Editing an antibody Fv against a DUF5133 domain-containing protein

The target is a DUF5133 domain-containing protein: MIIPAEKELRSVLARFAQARIEHDVCPTGLTSRTLEDTTYTLCVMTGARTAEEALRTADALLEQYADRTSVSREDEALAA

The starting Fv, with heavy (H:) and light (L:) chains each numbered sequentially: VH: EVQLVESGGGLVQPGGSLKLSCAASGFTFSDSWINWVRQAPGKGLEWVARINTKSNGYDTYYADSVKDRFTISRDDSKNTAYLQMNNLKTEDTAVYYCARHDVRDYKGFDYWGQGTLVTVSS VL: QTVVTQEPSLTVSPGGTVTLTCGSSTGAITNNNFVNWVQQKPGQAPRGLIGSMDKRVSGTPARFSGSLLGGKAALTLSGVQPEDEAEYYCLLESYISNVFGGGTKLTVL

Co-folded model of the target and the binder:
């Protein structure tokens, strides 16, 4: 799996969350299509087949970004 | 009937520019991602660019071979996608297809246009 | 840089069964990969056959099926017809890029 950039993942998660809330509040054809669209995006980005799987993978990726940033700073300091 | 019709191809010299259009009908254009795919004479398919829907921020993505030279865009009010091609090179010579990218039923690149030929030659 | 590999050519008799494969240089293909199959007959524009590994596009004959086979995506044609003679491309979707395989030329003899 190609790991997405953190900014892109967070942007897609925010769009999905907003689409989910808007559809829950006002289920229309437009809000349904927005939710489907952002679900597809999230699934392709995380390599998942459902929104539930995609969200679990996204949580794991967000933890990896935090760990990788810490390791990169340490590796950079050691290499200096 | 789903239709995609490309236009704007032609003969151009290296360093020149062209703008391709993809006119869509028979479906809700604003609900689909749109891709440009090219095929050099006698060669296979090469993905060029994608533009997402408004609900995904109209985000755009490009193959490395065309990045910074090509710009994909769309006008949902006209049911039309575009490919602006700048600084054209001879290796850009190809038939250019637009393809609908179905994100509703997970059908992928399901419908394609007939293509428009771009020839880049001195 | 991801390379997607397909058999350059395959031959099958009418009524036979053939399986085309699609492999990735970045590792085994899994059910989490979004794979498309696209058909192109000589002198024609491509048409979509299958999206997301196994979802038939409207109008795709039931003899076409997509699956995962030993770390590769597979397109299986059962009961091949003469009109199935074509070039078949797999496409590996990613959020930031999409990569076509080199295509398999299927000859029906």
């Amino acid at each position: 799996m190609i790991i997405p950039a953190e900014k892109e993942l967070r942007s897609v998660l925010a769009r999905f969350a907003q689409a989910r809330i808007e559809h829950d509040v006002c289920p229309t054809g437009l809000t349904s299509r927005t939710l489907e669209d952002t679900t597809y995006t999230l699934c392709v980005m995380t390599g998942a087949r459902t929104a539930e799987e995609a969200l679990r993978t996204a949580d794991a990726l967000l933890e990896q970004y935090a760990d990788r940033t810490s390791v990169s700073r340490e590796d950079e300091a050691l290499a200096a | 009937e789903v239709q995609l019709v490309e236009s704007g191809g032609g003969l151009v010299q290296p360093g020149g520019s062209l703008k391709l259009s993809c006119a869509a009908s028979g479906f809700t254009f604003s609900d689909s991602w749109i891709n440009w795919v090219r095929q050099a004479p006698g060669k296979g398919l090469e993905w060029v660019a994608r533009i997402n829907t408004k609900s995904n921020g109209y985000d755009t993505y490009y193959a490395d071979s065309v990045k910074d030279r090509f710009t994909i865009s769309r006008d949902d009010s006209k049911n039309t996608a575009y490919l602006q091609m700048n600084n054209l090179k001879t290796e850009d010579t190809a038939v250019y297809y637009c393809a609908r990218h179905d994100v509703r039923d997970y059908k992928g690149f399901d419908y394609w246009g007939q293509g428009t030929l771009v020839t880049v030659s001195s | 840089q991801t390379v997607v590999t397909q058999e350059p050519s395959l031959t099958v008799s009418p009524g036979g069964t053939v399986t085309l494969t699609c492999g990735s240089s970045t590792g085994a293909i899994t059910n989490n990969n979004f794979v498309n199959w696209v058909q192109q007959k000589p002198g024609q524009a491509p048409r979509g056959l299958i999206g997301s590994m196994d979802k038939r596009v409207s109008g795709t004959p039931a003899r076409f099926s997509g699956s995962l086979l030993g770390g590769k995506a597979a397109l299986t044609l059962s009961g091949v017809q003469p009109e199935d003679e074509a070039e078949y491309y797999c496409l590996l979707e990613s959020y930031i890029s999409n990569v076509f395989g080199g295509g398999t030329k299927l000859t029906v003899l």

All structures and binding effects described here are computed, and none has been measured.

Q: What do L:N32L and L:F34V do together in CDR-L1?

A: They are predicted to weaken binding greatly. Originally, L:N32 hydrogen-bonds to the backbone of target G47, and L:F34 rests against Y40, C43 and V44 (unprefixed residues are the target's). The edited design cannot be placed reliably, and neither edit can be blamed alone.

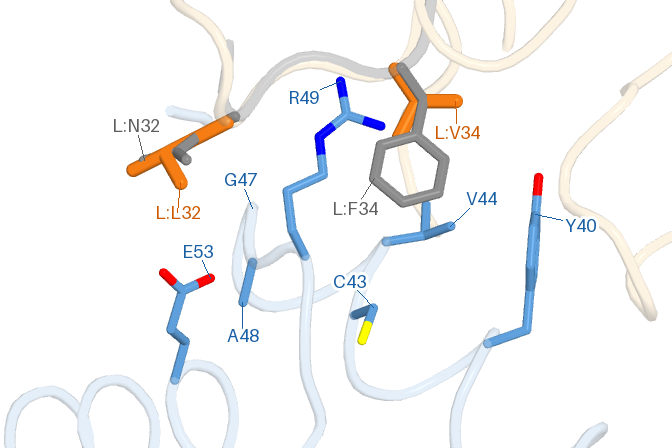
L:N32L and L:F34V are overlaid on the earlier pose near Y40, C43, V44 and G47, with old side chains gray, new ones orange and target residues blue. Throughout, dashed lines are the polar contacts of just the one model drawn; the description keeps to bonds found in a majority of the models.

Q: How does H:R104S in CDR-H3 fare?

A: It is superior by the score and becomes the incumbent. Arginine forms salt bridges with E36 and D37 but also lies against R33, whereas serine only grazes R33 and E36. Removing a long, positive side chain beside another arginine may outweigh the lost bridges.

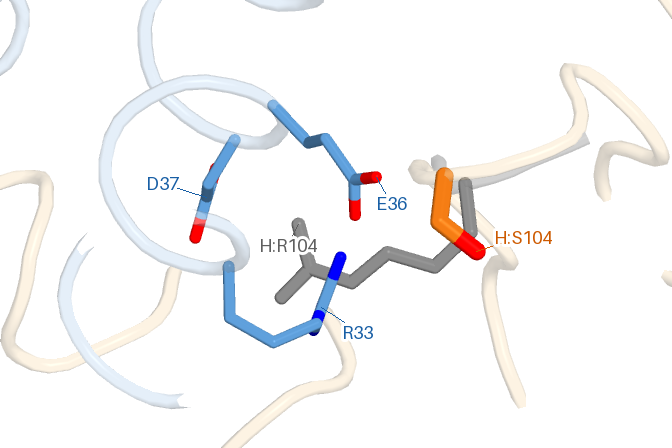
H:R104S is shown with R33, E36 and D37.

Q: What follows from H:D59Y in CDR-H2?

A: Predicted binding weakens. Tyrosine leans on R15 and hydrogen-bonds to S11, but gives up aspartate's salt bridge to R15. The charge pair seems to be worth more.

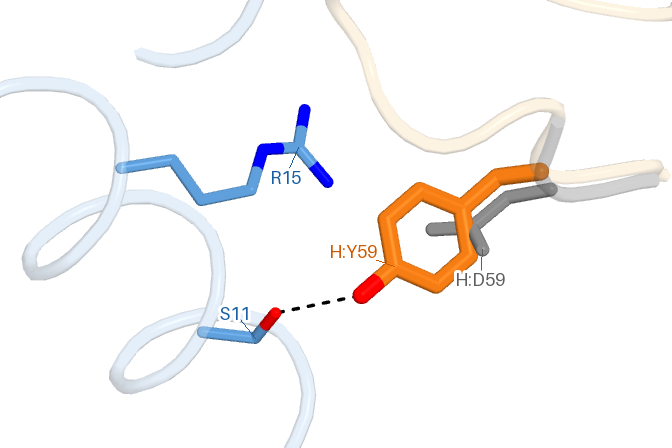
H:D59Y appears beside S11 and R15.

Q: Does H:S55A in CDR-H2 make a difference?

A: The score is essentially unchanged, so the incumbent stays. Alanine loses the hydrogen bond to T34 but fits against T34 and D37, suggesting that the hydroxyl is dispensable.

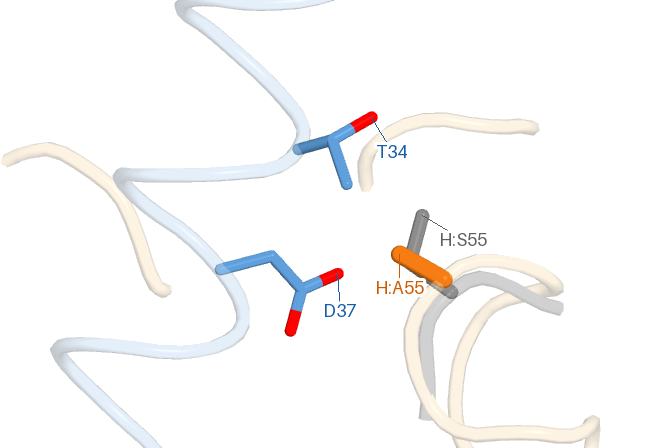
H:S55A is drawn with T34 and D37.

Q: What about H:V103I in CDR-H3?

A: This design is inferior by the score. Both side chains touch D37 and Y40, so the local contacts offer no explanation. Farther away, R49 loses L:N33 and L:F34 and sits near L:D54 and L:K55, perhaps because the extra bulk shifts the fit.

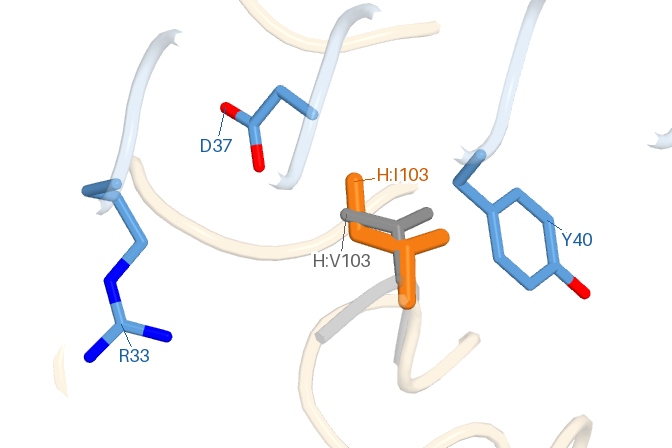
H:V103I is shown among R33, D37 and Y40.

Q: What does L:Y95N do in CDR-L3?

A: It is predicted to weaken binding sharply. Tyrosine spans T41 and M45, while the smaller asparagine reaches only M45, and H:W33 also loses its hydrogen bond to D37. A large ring probably covers this partly nonpolar patch better.

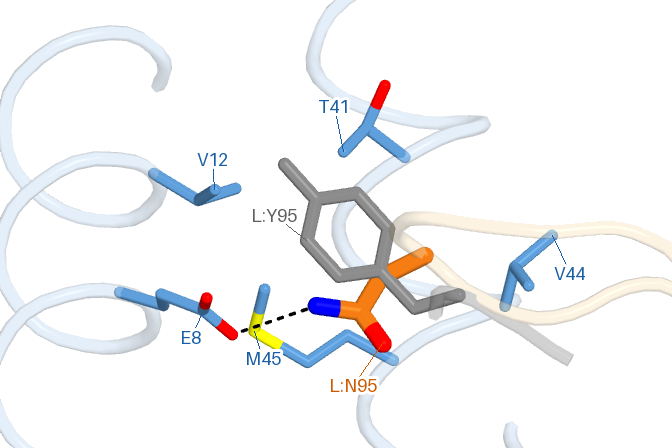
L:Y95N appears with E8, T41 and M45.

Q: How does H:G57D in CDR-H2 compare with the incumbent?

A: By the score, it is inferior. Glycine hardly reaches R15, and aspartate adds a salt bridge to it, but R49 loses its contacts with L:N33 and L:F34. The loop may depend on glycine's backbone freedom.

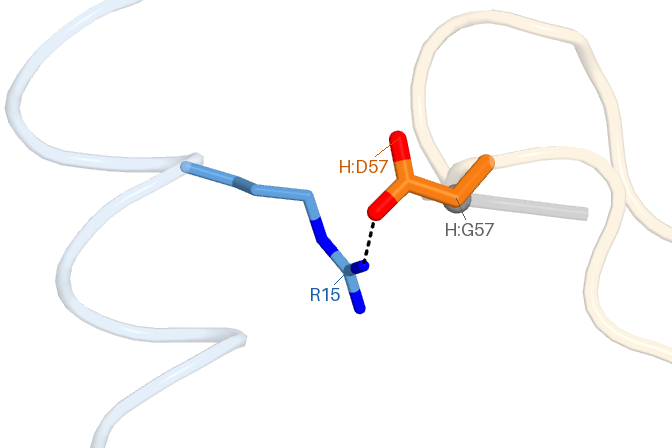
H:G57D is drawn beside R15.

Q: What happens with H:S104N in CDR-H3?

A: Predicted binding stays about level, and serine is kept. Both residues merely brush R33 and E36, with asparagine also skimming D37. Either small, neutral side chain appears acceptable.

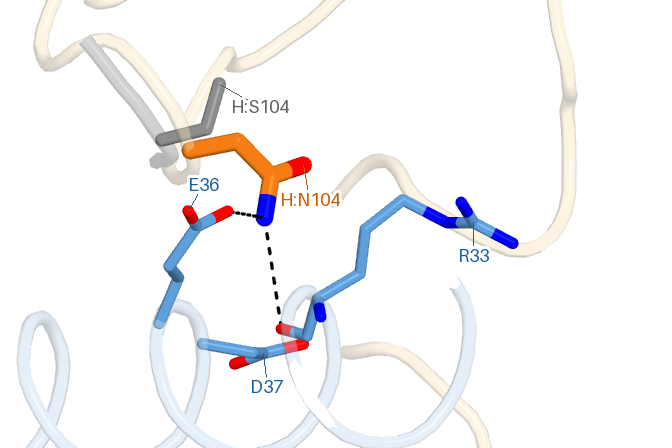
H:S104N is shown near R33, E36 and D37.

Q: What is the effect of L:F34I in CDR-L1?

A: The design is far inferior by the score. The incumbent's phenylalanine contacts Y40, C43, V44 and R49, and with isoleucine no dependable pose emerges. A branched aliphatic group may be unable to replace the flat ring.

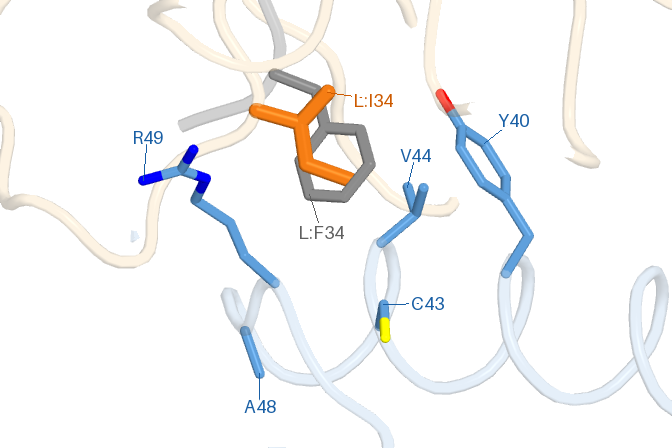
L:F34I appears with Y40, C43, V44 and R49.

Q: How do L:E93K and L:I96T fare together in CDR-L3?

A: Predicted binding falls steeply. Beforehand, L:E93 hydrogen-bonds to Y40 and L:I96 touches I2; afterward, the binding geometry is uncertain. Lysine cannot accept a hydrogen bond as glutamate does, a plausible cause, but the edits are not tested separately.

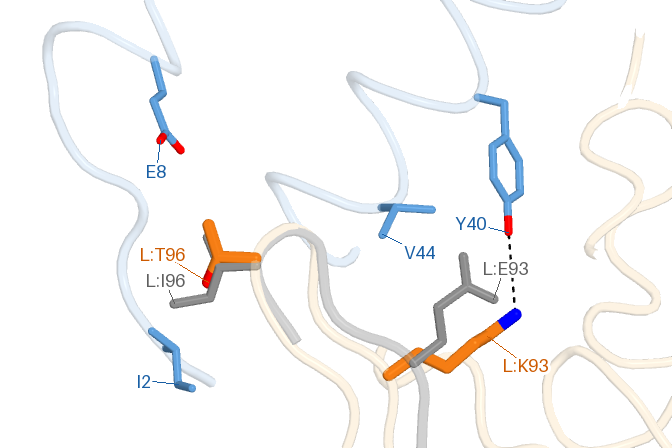
L:E93K and L:I96T are drawn with I2, E8, Y40 and V44.

Q: What comes of H:H101V in CDR-H3?

A: It is predicted to weaken binding. Histidine's hydrogen bond to Y40 gives way to a nonpolar contact, and new links from H:D102 and H:S104 to R33 apparently do not compensate. A polar ring seems to suit this spot better.

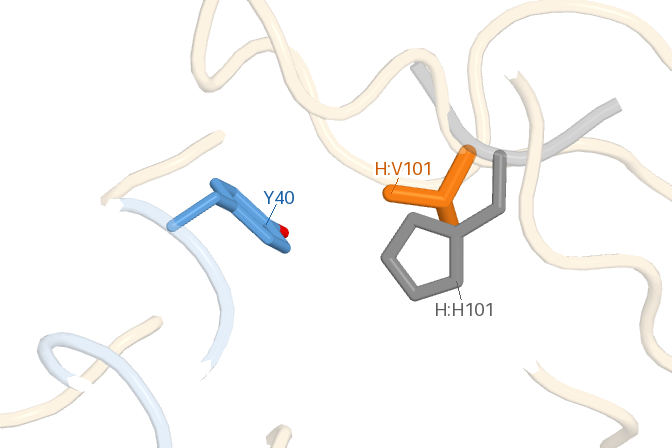
H:H101V is shown beside Y40.

Q: What about pairing L:S94R with L:S97G in CDR-L3?

A: The pair is much inferior by the score. Arginine, like the serine before it, scarcely meets I2 and V44, and glycine drops a faint contact with I2. These small changes do not explain the loss, though altered loop shape might.

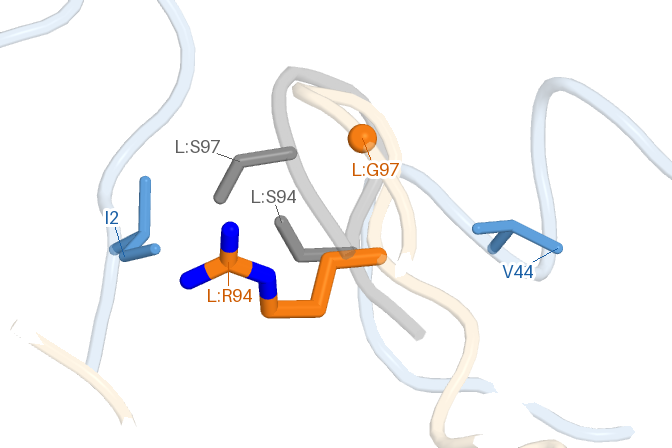
L:S94R and L:S97G appear with I2 and V44.

Q: How does L:F34W in CDR-L1 perform?

A: Binding is predicted to weaken. Tryptophan keeps Y40, C43 and V44 but no longer lies against R49, which gains a hydrogen bond from L:S52. An aromatic ring seems to preserve much of the fit, though this one may be too large.

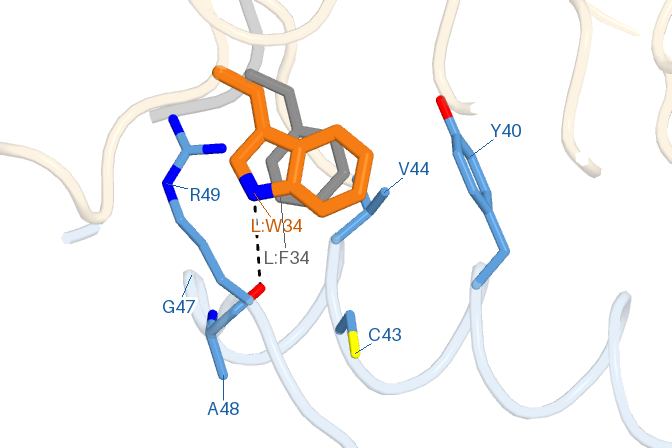
L:F34W is drawn among Y40, C43, V44 and R49.

Q: What does H:Y106W do in CDR-H3?

A: It is predicted to strengthen binding greatly, and this design becomes the incumbent. Tyrosine contacts only Y40, whereas tryptophan extends across Y40, C43 and R49. H:H101 also settles against Y40, and L:F34 against G47. The broader ring probably fills space beside the patch that L:F34 covers.

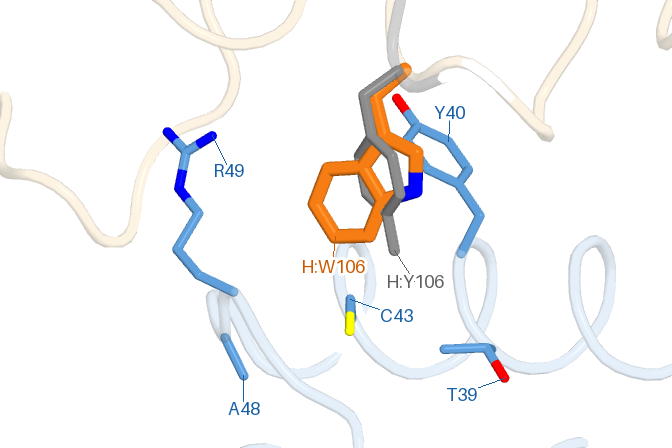
H:Y106W is shown with Y40, C43 and R49.

Q: What results from H:D105G in CDR-H3 together with L:I96K in CDR-L3?

A: The design is superior by the score, so both edits carry forward. Heavy position 105 has no stable target contact before or after, and light position 96 only grazes I2 either way. Contacts leave the gain unexplained, and neither edit can take sole credit.

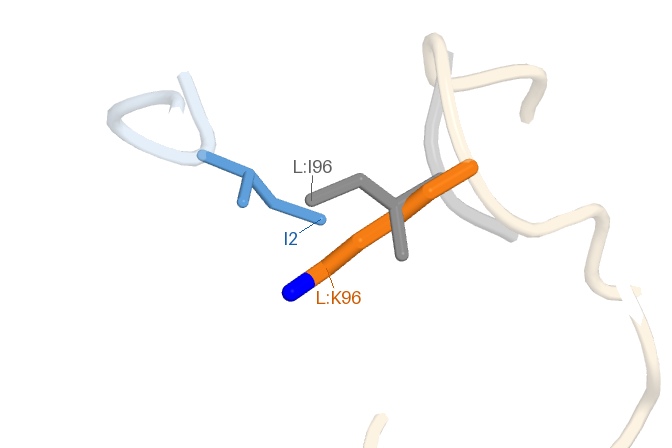
L:I96K appears beside I2.

Q: How does L:S52K in CDR-L2 turn out?

A: By the score, it is far inferior. Both residues make a backbone-mediated hydrogen bond with R49, but the heavy chain loses packing against D37, Y40 and T41. A long, positive side chain near R49 may push the partners out of alignment.

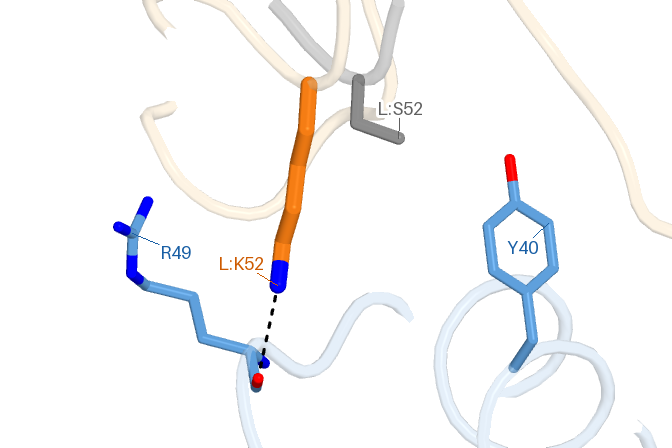
L:S52K is drawn with Y40 and R49.

Q: What is the effect of H:N56H in CDR-H2?

A: It is predicted to weaken binding severely. Asparagine hydrogen-bonds to D37 and T41 and, through backbone, to R15. Histidine still bonds to R15 and T41 and presses against D37 and T38, but the D37 hydrogen bond disappears. The ring likely crowds a closely fitted polar site.

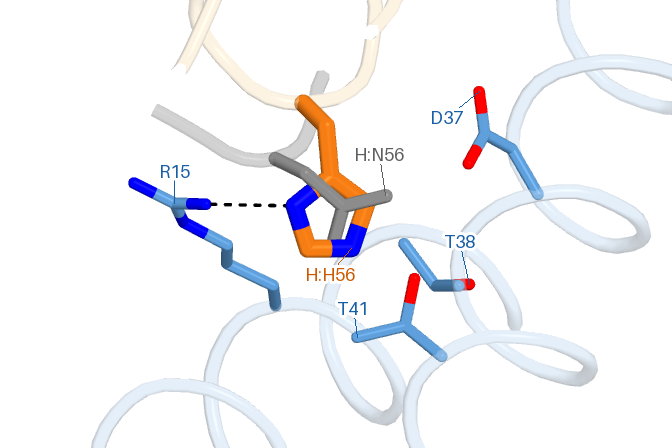
H:N56H is shown among R15, D37, T38 and T41.

Q: What happens with L:F34L in CDR-L1?

A: This design is inferior by a wide margin on the score. Leucine retains Y40 and V44 but loses C43 and R49. As the other substitutions here also suggest, hydrophobicity alone seems insufficient without phenylalanine's shape.

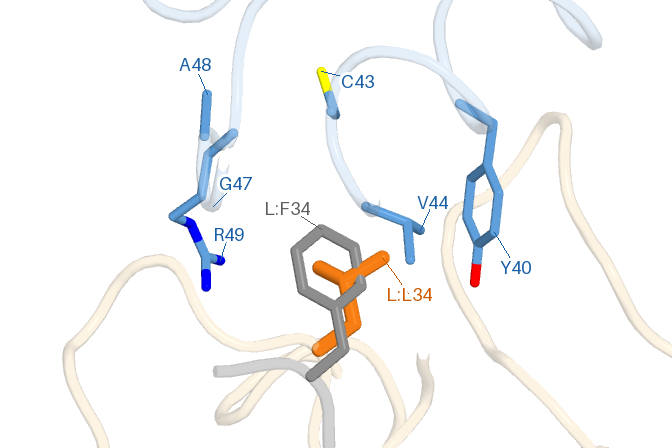
L:F34L appears with Y40, C43, V44 and R49.

The best design overall carries H:R104S, H:D105G, H:Y106W and L:I96K, and is predicted to bind far more strongly than the start: VH: EVQLVESGGGLVQPGGSLKLSCAASGFTFSDSWINWVRQAPGKGLEWVARINTKSNGYDTYYADSVKDRFTISRDDSKNTAYLQMNNLKTEDTAVYYCARHDVSGWKGFDYWGQGTLVTVSS VL: QTVVTQEPSLTVSPGGTVTLTCGSSTGAITNNNFVNWVQQKPGQAPRGLIGSMDKRVSGTPARFSGSLLGGKAALTLSGVQPEDEAEYYCLLESYKSNVFGGGTKLTVL

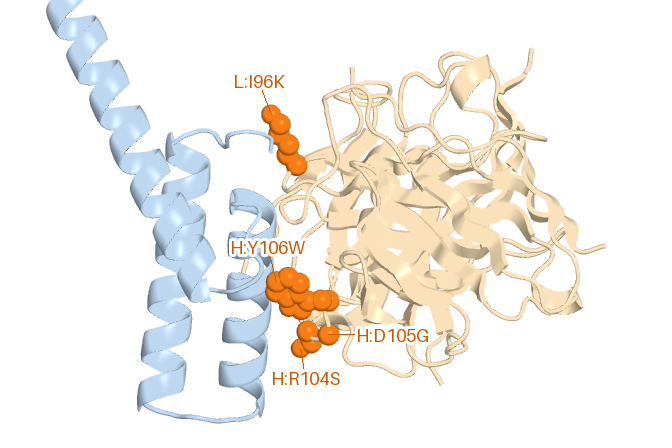
The final complex shows the target in pale blue and the binder in pale orange, with side chains that differ from the start as orange spheres.

For this target, the predictions favor aromatic cover over Y40, C43, V44 and R49, supplied by tryptophan at H:106 and phenylalanine at L:34. H:W33, H:H101, H:V103 and L:E93 also surround Y40, while tyrosine at L:95 covers M45 and reaches E8. On the polar side, they favor a compact asparagine at H:56 to bond with D37 and T41, and aspartate at H:59 to pair with R15. Small, neutral residues suit H:55 and H:104, and glycine suits H:57. H:D105G and L:I96K are supported only as a pair.

The predictions argue against aliphatic or oversized replacements at L:34, lysine at L:52, and added bulk at H:56 or H:103. They also caution against judging an edit by salt bridges alone, since gaining one at H:57 accompanies weaker predicted binding, and losing those at H:104 accompanies stronger predicted binding.